# Fitting a helical minibinder to an exosome protein

A protein surface that mixes hydrocarbon with charge poses a double problem: a binder must cover the greasy side chains without stranding the charged ones away from water. The site here, on an exosome complex component N-terminal domain-containing protein from Panagrolaimidae, sets isoleucines, leucines and valines beside glutamates and arginines.

Target sequence: MPRSAKKSTKEKKKTCIPGDRLFNSSDGYRSGFGTYEERGSIIASLHGYVCVKETGSGGDGKENEKIVEIQQSEEGKKYITPVVGTIATARVVSITQRLAKCSIFCVEDSVLPCEFSATLRKEDMKDADYSKIIVWEYVKPGDIILARILGVGDIQTAYILSIAEDELGVVSALGENGERLVRHTLTSVKSPISDYQELRKVAQIPILNK

Starting minibinder, 71 residues: SREAKKQAAKREVARLVKRMSVPLLAYYEAELANETDEKEREDLEYAIAAIKEIAKDNYEQGMKKADERYA

Modelled complex:
Amino acid sequence: MPRSAKKSTKEKKKTCIPGDRLFNSSDGYRSGFGTYEERGSIIASLHGYVCVKETGSGGDGKENEKIVEIQQSEEGKKYITPVVGTIATARVVSITQRLAKCSIFCVEDSVLPCEFSATLRKEDMKDADYSKIIVWEYVKPGDIILARILGVGDIQTAYILSIAEDELGVVSALGENGERLVRHTLTSVKSPISDYQELRKVAQIPILNK
Amino acid sequence: SREAKKQAAKREVARLVKRMSVPLLAYYEAELANETDEKEREDLEYAIAAIKEIAKDNYEQGMKKADERYA
Repeated sequence: MPRSAKKSTKEKKKTCIPGDRLFNSSDGYRSGFGTYEERGSIIASLHGYVCVKETGSGGDGKENEKIVEIQQSEEGKKYITPVVGTIATARVVSITQRLAKCSIFCVEDSVLPCEFSATLRKEDMKDADYSKIIVWEYVKPGDIILARILGVGDIQTAYILSIAEDELGVVSALGENGERLVRHTLTSVKSPISDYQELRKVAQIPILNK
Repeated sequence: SREAKKQAAKREVARLVKRMSVPLLAYYEAELANETDEKEREDLEYAIAAIKEIAKDNYEQGMKKADERYA
């Protein structure tokens, strides 16, 4: 049965993550693809764009029903794989003296359907004189970073990342003490509870110039 | 003009705060959705709240700095 009367009005710039409470079902909303209903709330089960579609007259349901769906590959959220030149969000998996192995889970605003292996090389951590870089003063396992994708590796299909730009770098740090550490200065992160600090290359917001 | 520079600076603050917070929240909310241990869930909820508060503070400070710089 064709749905030729389908009209969609996309929600502008609304995003969600799994577990977000989106709407109350008492307000006329029903769950659709990528959502479920729990205790009167419509809950997101996927990361993506929140779209509300009204059903037209067609015999399937009541007019003006509002069905909530999550779109993962629509125009504003179009990334499925990492793309050279774009900003990735990645988790640092392990480090050596020469590089950090990372896993990309998001590109720009799009959470990817799977994670992709990536390498952050020592020379891509700072814009100059990288021979003196000590990797664990820049990133550590468990960190979440913003990085630019420079290219695709030849054999392992690993992507190559850079955090050399000022606005790139660590946005969430896992401290060696097991705590999640927050930004403190341009080059450090700190316990929210104590004076404990660690060095990191922190992603910057230039006007704040901390 | 100074007003145009002010509004451009404000747009840049909003862009950077969103870039730093939205993917990070997506990651932690997904971890929370899959976590069953009550203590770990409490720790994740605390981290998520802290990320939101930091984003709000960075936004407010950035807007204030833009106003001051281009007054």

All structures and binding effects described here are computed, with none measured. Each mutant is built on the running best, and its substitutions carry forward only if it does better.

## 1. E12R + M20Q

The binder's Glu12 lies near a like charge, target Glu167, while its Met20 rests against target Leu146, Val171, Ala203 and Ile205. The modelled interface improves, and both substitutions are kept. Arg12 forms a salt bridge with Glu167, and Gln20 hydrogen-bonds to the target backbone at Ala203 and Gln204. Either change could be responsible.

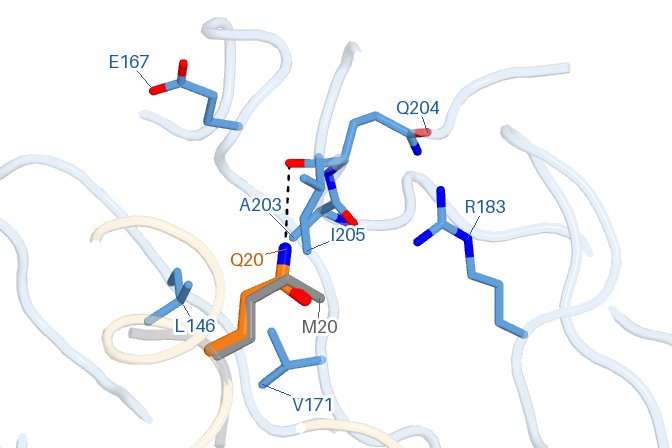
M20Q is shown with the old side chain gray, the new one orange and target residues, including Ala203 and Gln204, blue. Only one of the repeated predictions is pictured each time, with dashes for its possible hydrogen bonds; only those that persist from model to model count as bonds in the text.

## 2. R12A

Alanine replaces the arginine paired with target Glu167. The modelled interface deteriorates. Ala12 makes no lasting contact, and the binder's Arg15 takes over the salt bridge, apparently without making up for the long side chain in this design.

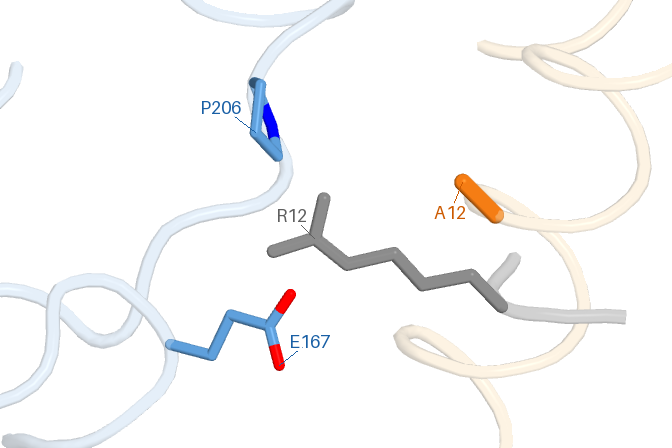
R12A is shown beside target Glu167 and Pro206.

## 3. L16I

Binder Leu16, which touches target Glu167 and Ile205, becomes its isomer. The modelled interface deteriorates. Ile16 keeps both partners, but the binder's Gln20 loses its hydrogen bond to target Ala203 and its contact with Ile205, gaining others. Branching closer to the backbone may disturb the local fit.

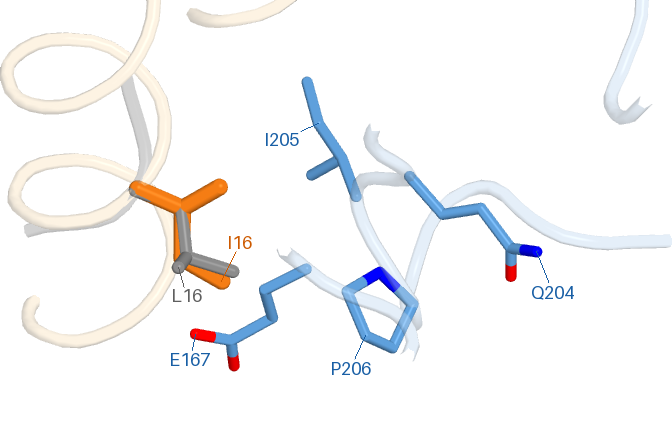
L16I appears with target Glu167 and Ile205.

## 4. L16H + R69Q

The same leucine becomes histidine, while binder Arg69, lying against target Ile207, becomes glutamine. Here the modelled interface deteriorates sharply. His16 adds target Pro206 to its neighbours, Gln69 only grazes Ile207, and the binder's Arg12 loses its salt bridge. The cost cannot be assigned to either substitution alone.

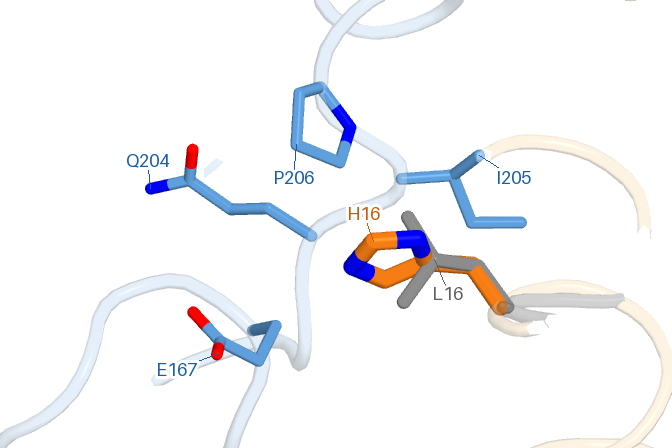
L16H is drawn near target Glu167, Ile205 and Pro206, with the old binder overlaid on the new pose.

## 5. Q20M + A26K

Binder Gln20, hydrogen-bonded to the target backbone, reverts to methionine, and Ala26, which just brushes target Val111, becomes lysine. The modelled interface improves, giving a new running best. In a shifted pose, Met20 nestles among target Leu146, Val171 and Ala203 through Ile205. Lys26 reaches target Gln72 and hydrogen-bonds to the backbone of target Asp109. The gain could reflect nonpolar packing, lysine's reach or both.

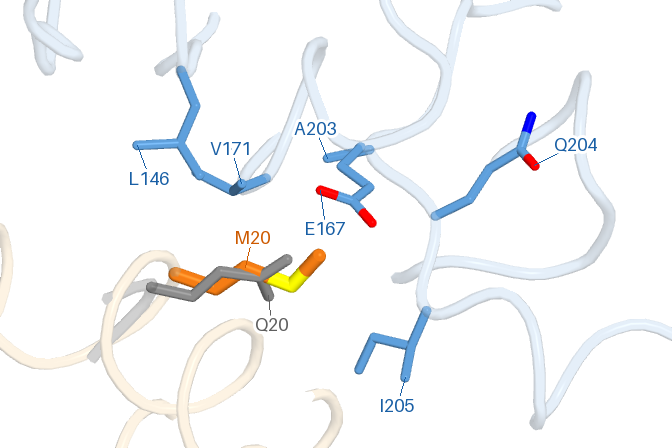
Q20M is drawn among target Leu146, Val171 and Ile205, with the old binder overlaid on the new pose.

## 6. K65I

Lys65, on the binder's second helix, leans on target Ile207. With isoleucine there, the modelled interface improves, and the substitution stays. Ile65 touches both Ile207 and Leu208, a greasy pair that probably suits an uncharged partner. The pose also shifts, letting binder Lys18 and Arg19 form salt bridges with target Asp109 and Glu108, respectively.

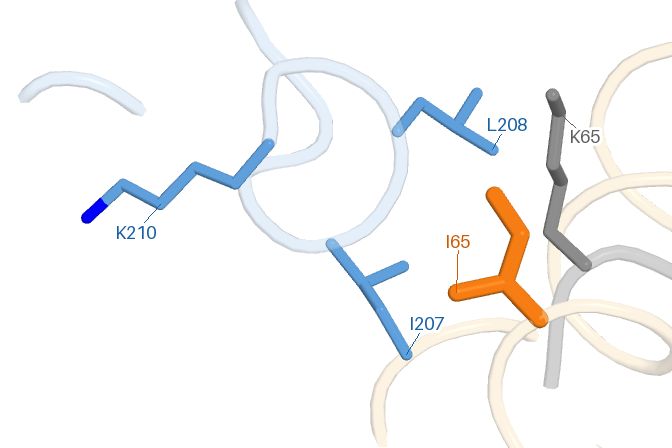
K65I is shown beside target Ile207 and Leu208.

## 7. M20Q

Glutamine again replaces the methionine among target Leu146, Val171 and Ile205, this time alone. The modelled interface deteriorates greatly. The backbone hydrogen bonds return, but binder Arg19 loses its salt bridge. Burying an amide among hydrocarbons probably costs more than those bonds repay. This suggests that E12R drove the first mutant's gain, though the surrounding design has since changed.

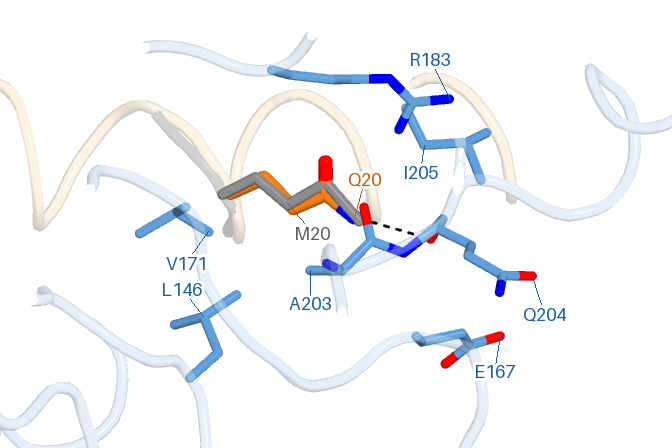
M20Q appears with target Leu146, Val171, Ala203 and Gln204.

## 8. L16Q

Binder Leu16, next to target Glu167 and Ile205, becomes glutamine. The modelled interface holds about level, so leucine stays. Gln16 hydrogen-bonds to the target backbone at Glu167 and Gln204, but the pose moves and binder Lys18 and Arg19 lose their salt bridges. Gains and losses may cancel.

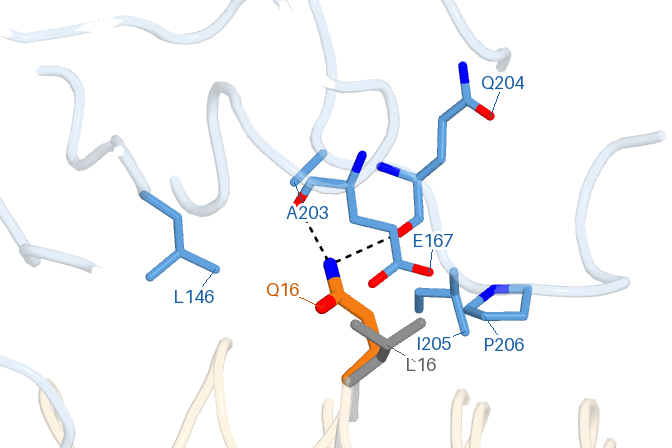
L16Q is shown with target Glu167, Gln204 and Ile205.

## 9. P23F

Phenylalanine replaces binder Pro23, which sits against target Thr89 and Cys106. The modelled interface deteriorates severely. The binder can no longer be placed reliably, leaving no new contacts to interpret. The ring may be too bulky, or proline may give the first helix a shape it needs.

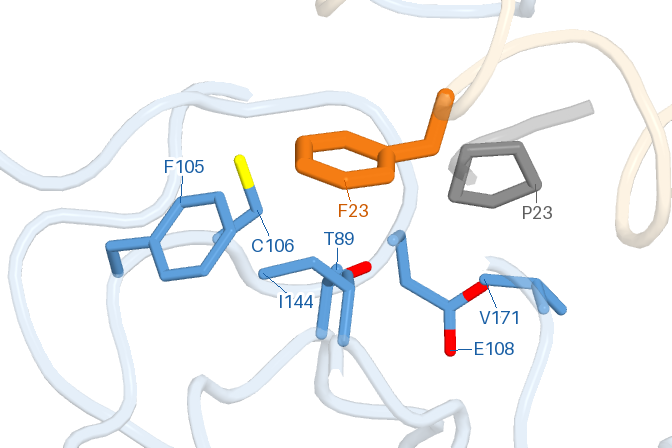
P23F is drawn near target Thr89, Phe105 and Cys106.

## 10. N58D

Binder Asn58 touches target Ile205 and Leu208. Changing it to aspartate improves the modelled interface, and this becomes the running best. Asp58 retains both contacts and adds a salt bridge to target Arg183. The likely benefit is a complementary charge with almost no change in shape.

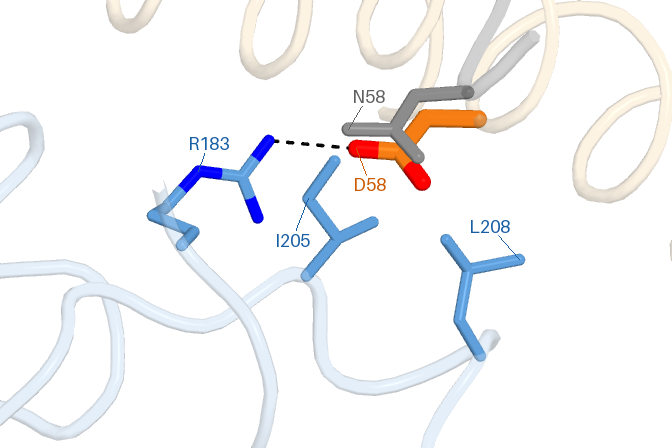
N58D appears with target Arg183, Ile205 and Leu208.

## 11. V22T

Binder Val22, which has no persistent partner on the target, becomes threonine. The modelled interface is essentially unchanged, and valine remains. Thr22 finds no partner either, which probably explains the indifference.

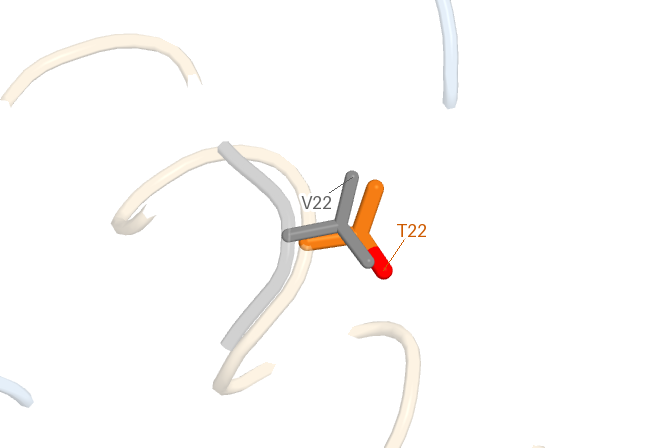
V22T is shown with no target residue close enough to draw.

## 12. E31L + D43E

Binder Glu31 forms a salt bridge with target Arg180, while binder Asp43 lies near the like-charged target Glu179. With both replaced, the modelled interface fares about the same, so neither change is kept. Leu31 hardly reaches Arg180, and Glu43 touches Glu179 without resolving the charge mismatch. The salt bridge may matter little, or the effects may offset each other.

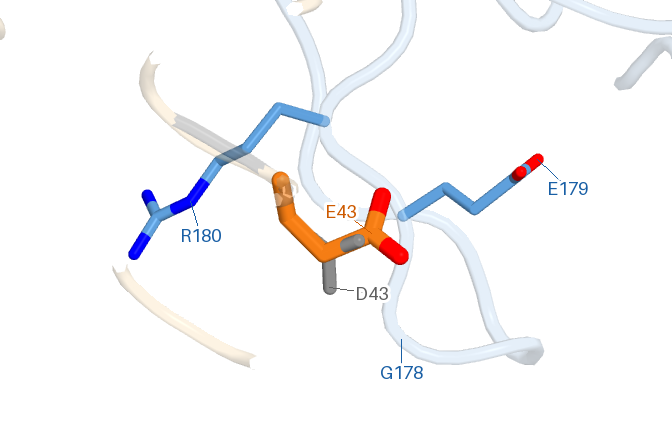
D43E is drawn near target Glu179 and Arg180, with the old binder overlaid on the new pose.

## 13. R19Y + M20F

Binder Arg19 lies across target Ile87 and Leu146 and pairs with Glu108, while neighbouring Met20 covers the patch around target Val171. Making both aromatic leaves the modelled interface about even, and the running best stands. Tyr19 trades the salt bridge for simple contact, and Phe20 keeps all of methionine's partners. The patch seems to tolerate rings, at least in this combination.

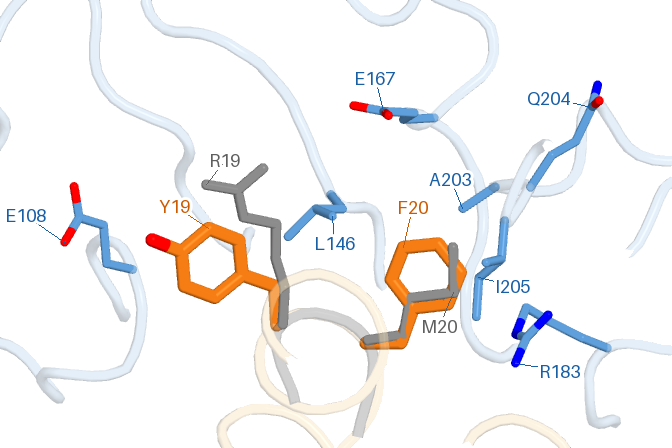
R19Y and M20F appear with target Glu108, Leu146 and Ile205.

## 14. L24Y

Tyrosine replaces binder Leu24, which is tucked against target Ile144, Val171 and Ser172. The modelled interface deteriorates by a wide margin. The pose shifts, Tyr24 misses Val171, and binder Tyr27 loses Ile144. The longer, rigid side chain probably cannot fit where leucine does.

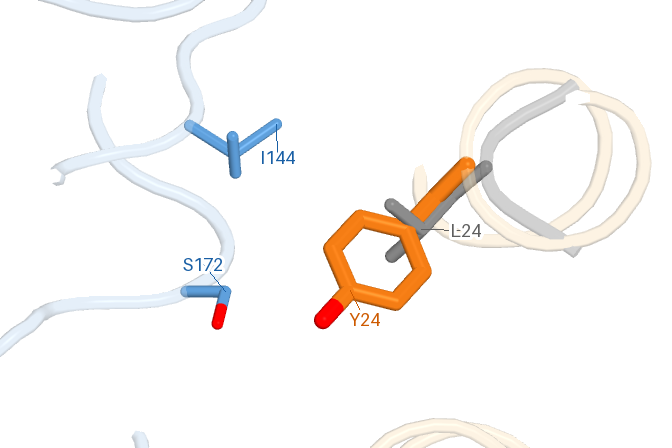
L24Y is drawn beside target Ile144 and Ser172, with the old binder overlaid on the new pose.

## 15. R12E

Binder Arg12, paired with target Glu167, returns to glutamate. The modelled interface shows little net change, and arginine is retained. Glu12 again faces a like charge, but binder Arg19 now bridges to Glu167, perhaps compensating. The contacts do not explain why a similar handover failed to rescue alanine in the earlier design.

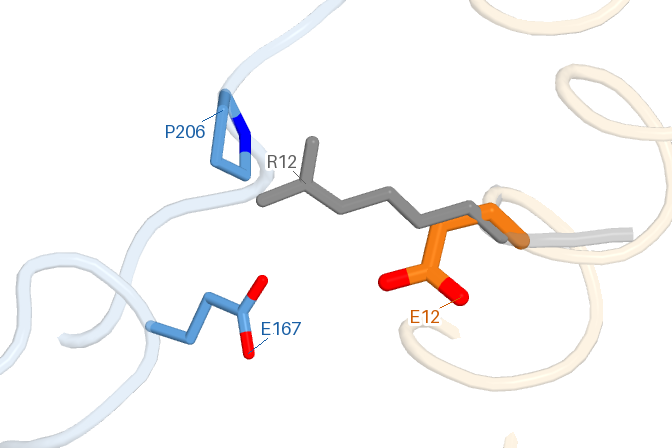
R12E is shown beside target Glu167 and Pro206.

## What the predictions favor

The best design overall is mutant 10, carrying E12R + A26K + N58D + K65I. Its interface is confidently modelled and predicted to be far better than the starting one.

Final sequence: SREAKKQAAKRRVARLVKRMSVPLLKYYEAELANETDEKEREDLEYAIAAIKEIAKDDYEQGMKIADERYA

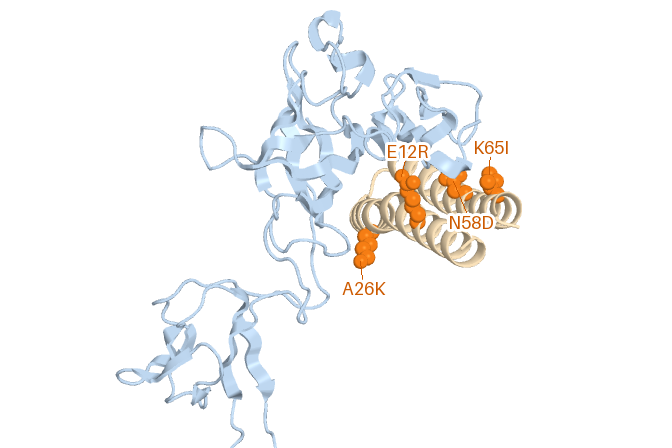
The final complex is shown with the target pale blue, the binder pale orange and side chains that differ from the start as orange spheres.

On the binder's first helix, the predictions favor a closely fitted, mostly nonpolar face: Leu16, Met20, Pro23 and Leu24. Glutamine is tolerated at 16, as is phenylalanine at 20 alongside Tyr19. Binder Tyr27 and Tyr28, never varied, add hydrogen bonds to target Arg91 and Ser172.

On the second helix, they favor an acid at 58, facing target Arg183, and a hydrophobic side chain at 65, against target Ile207 and Leu208. Each is supported by a single substitution. Arginine at binder position 12 suits target Glu167, although its advantage seems to depend on the surrounding design.

The models argue against large aromatics at 23 and 24, isoleucine at 16, the L16H + R69Q pair, and glutamine at 20, where extra hydrogen bonds appear to be a poor exchange for a nonpolar fit.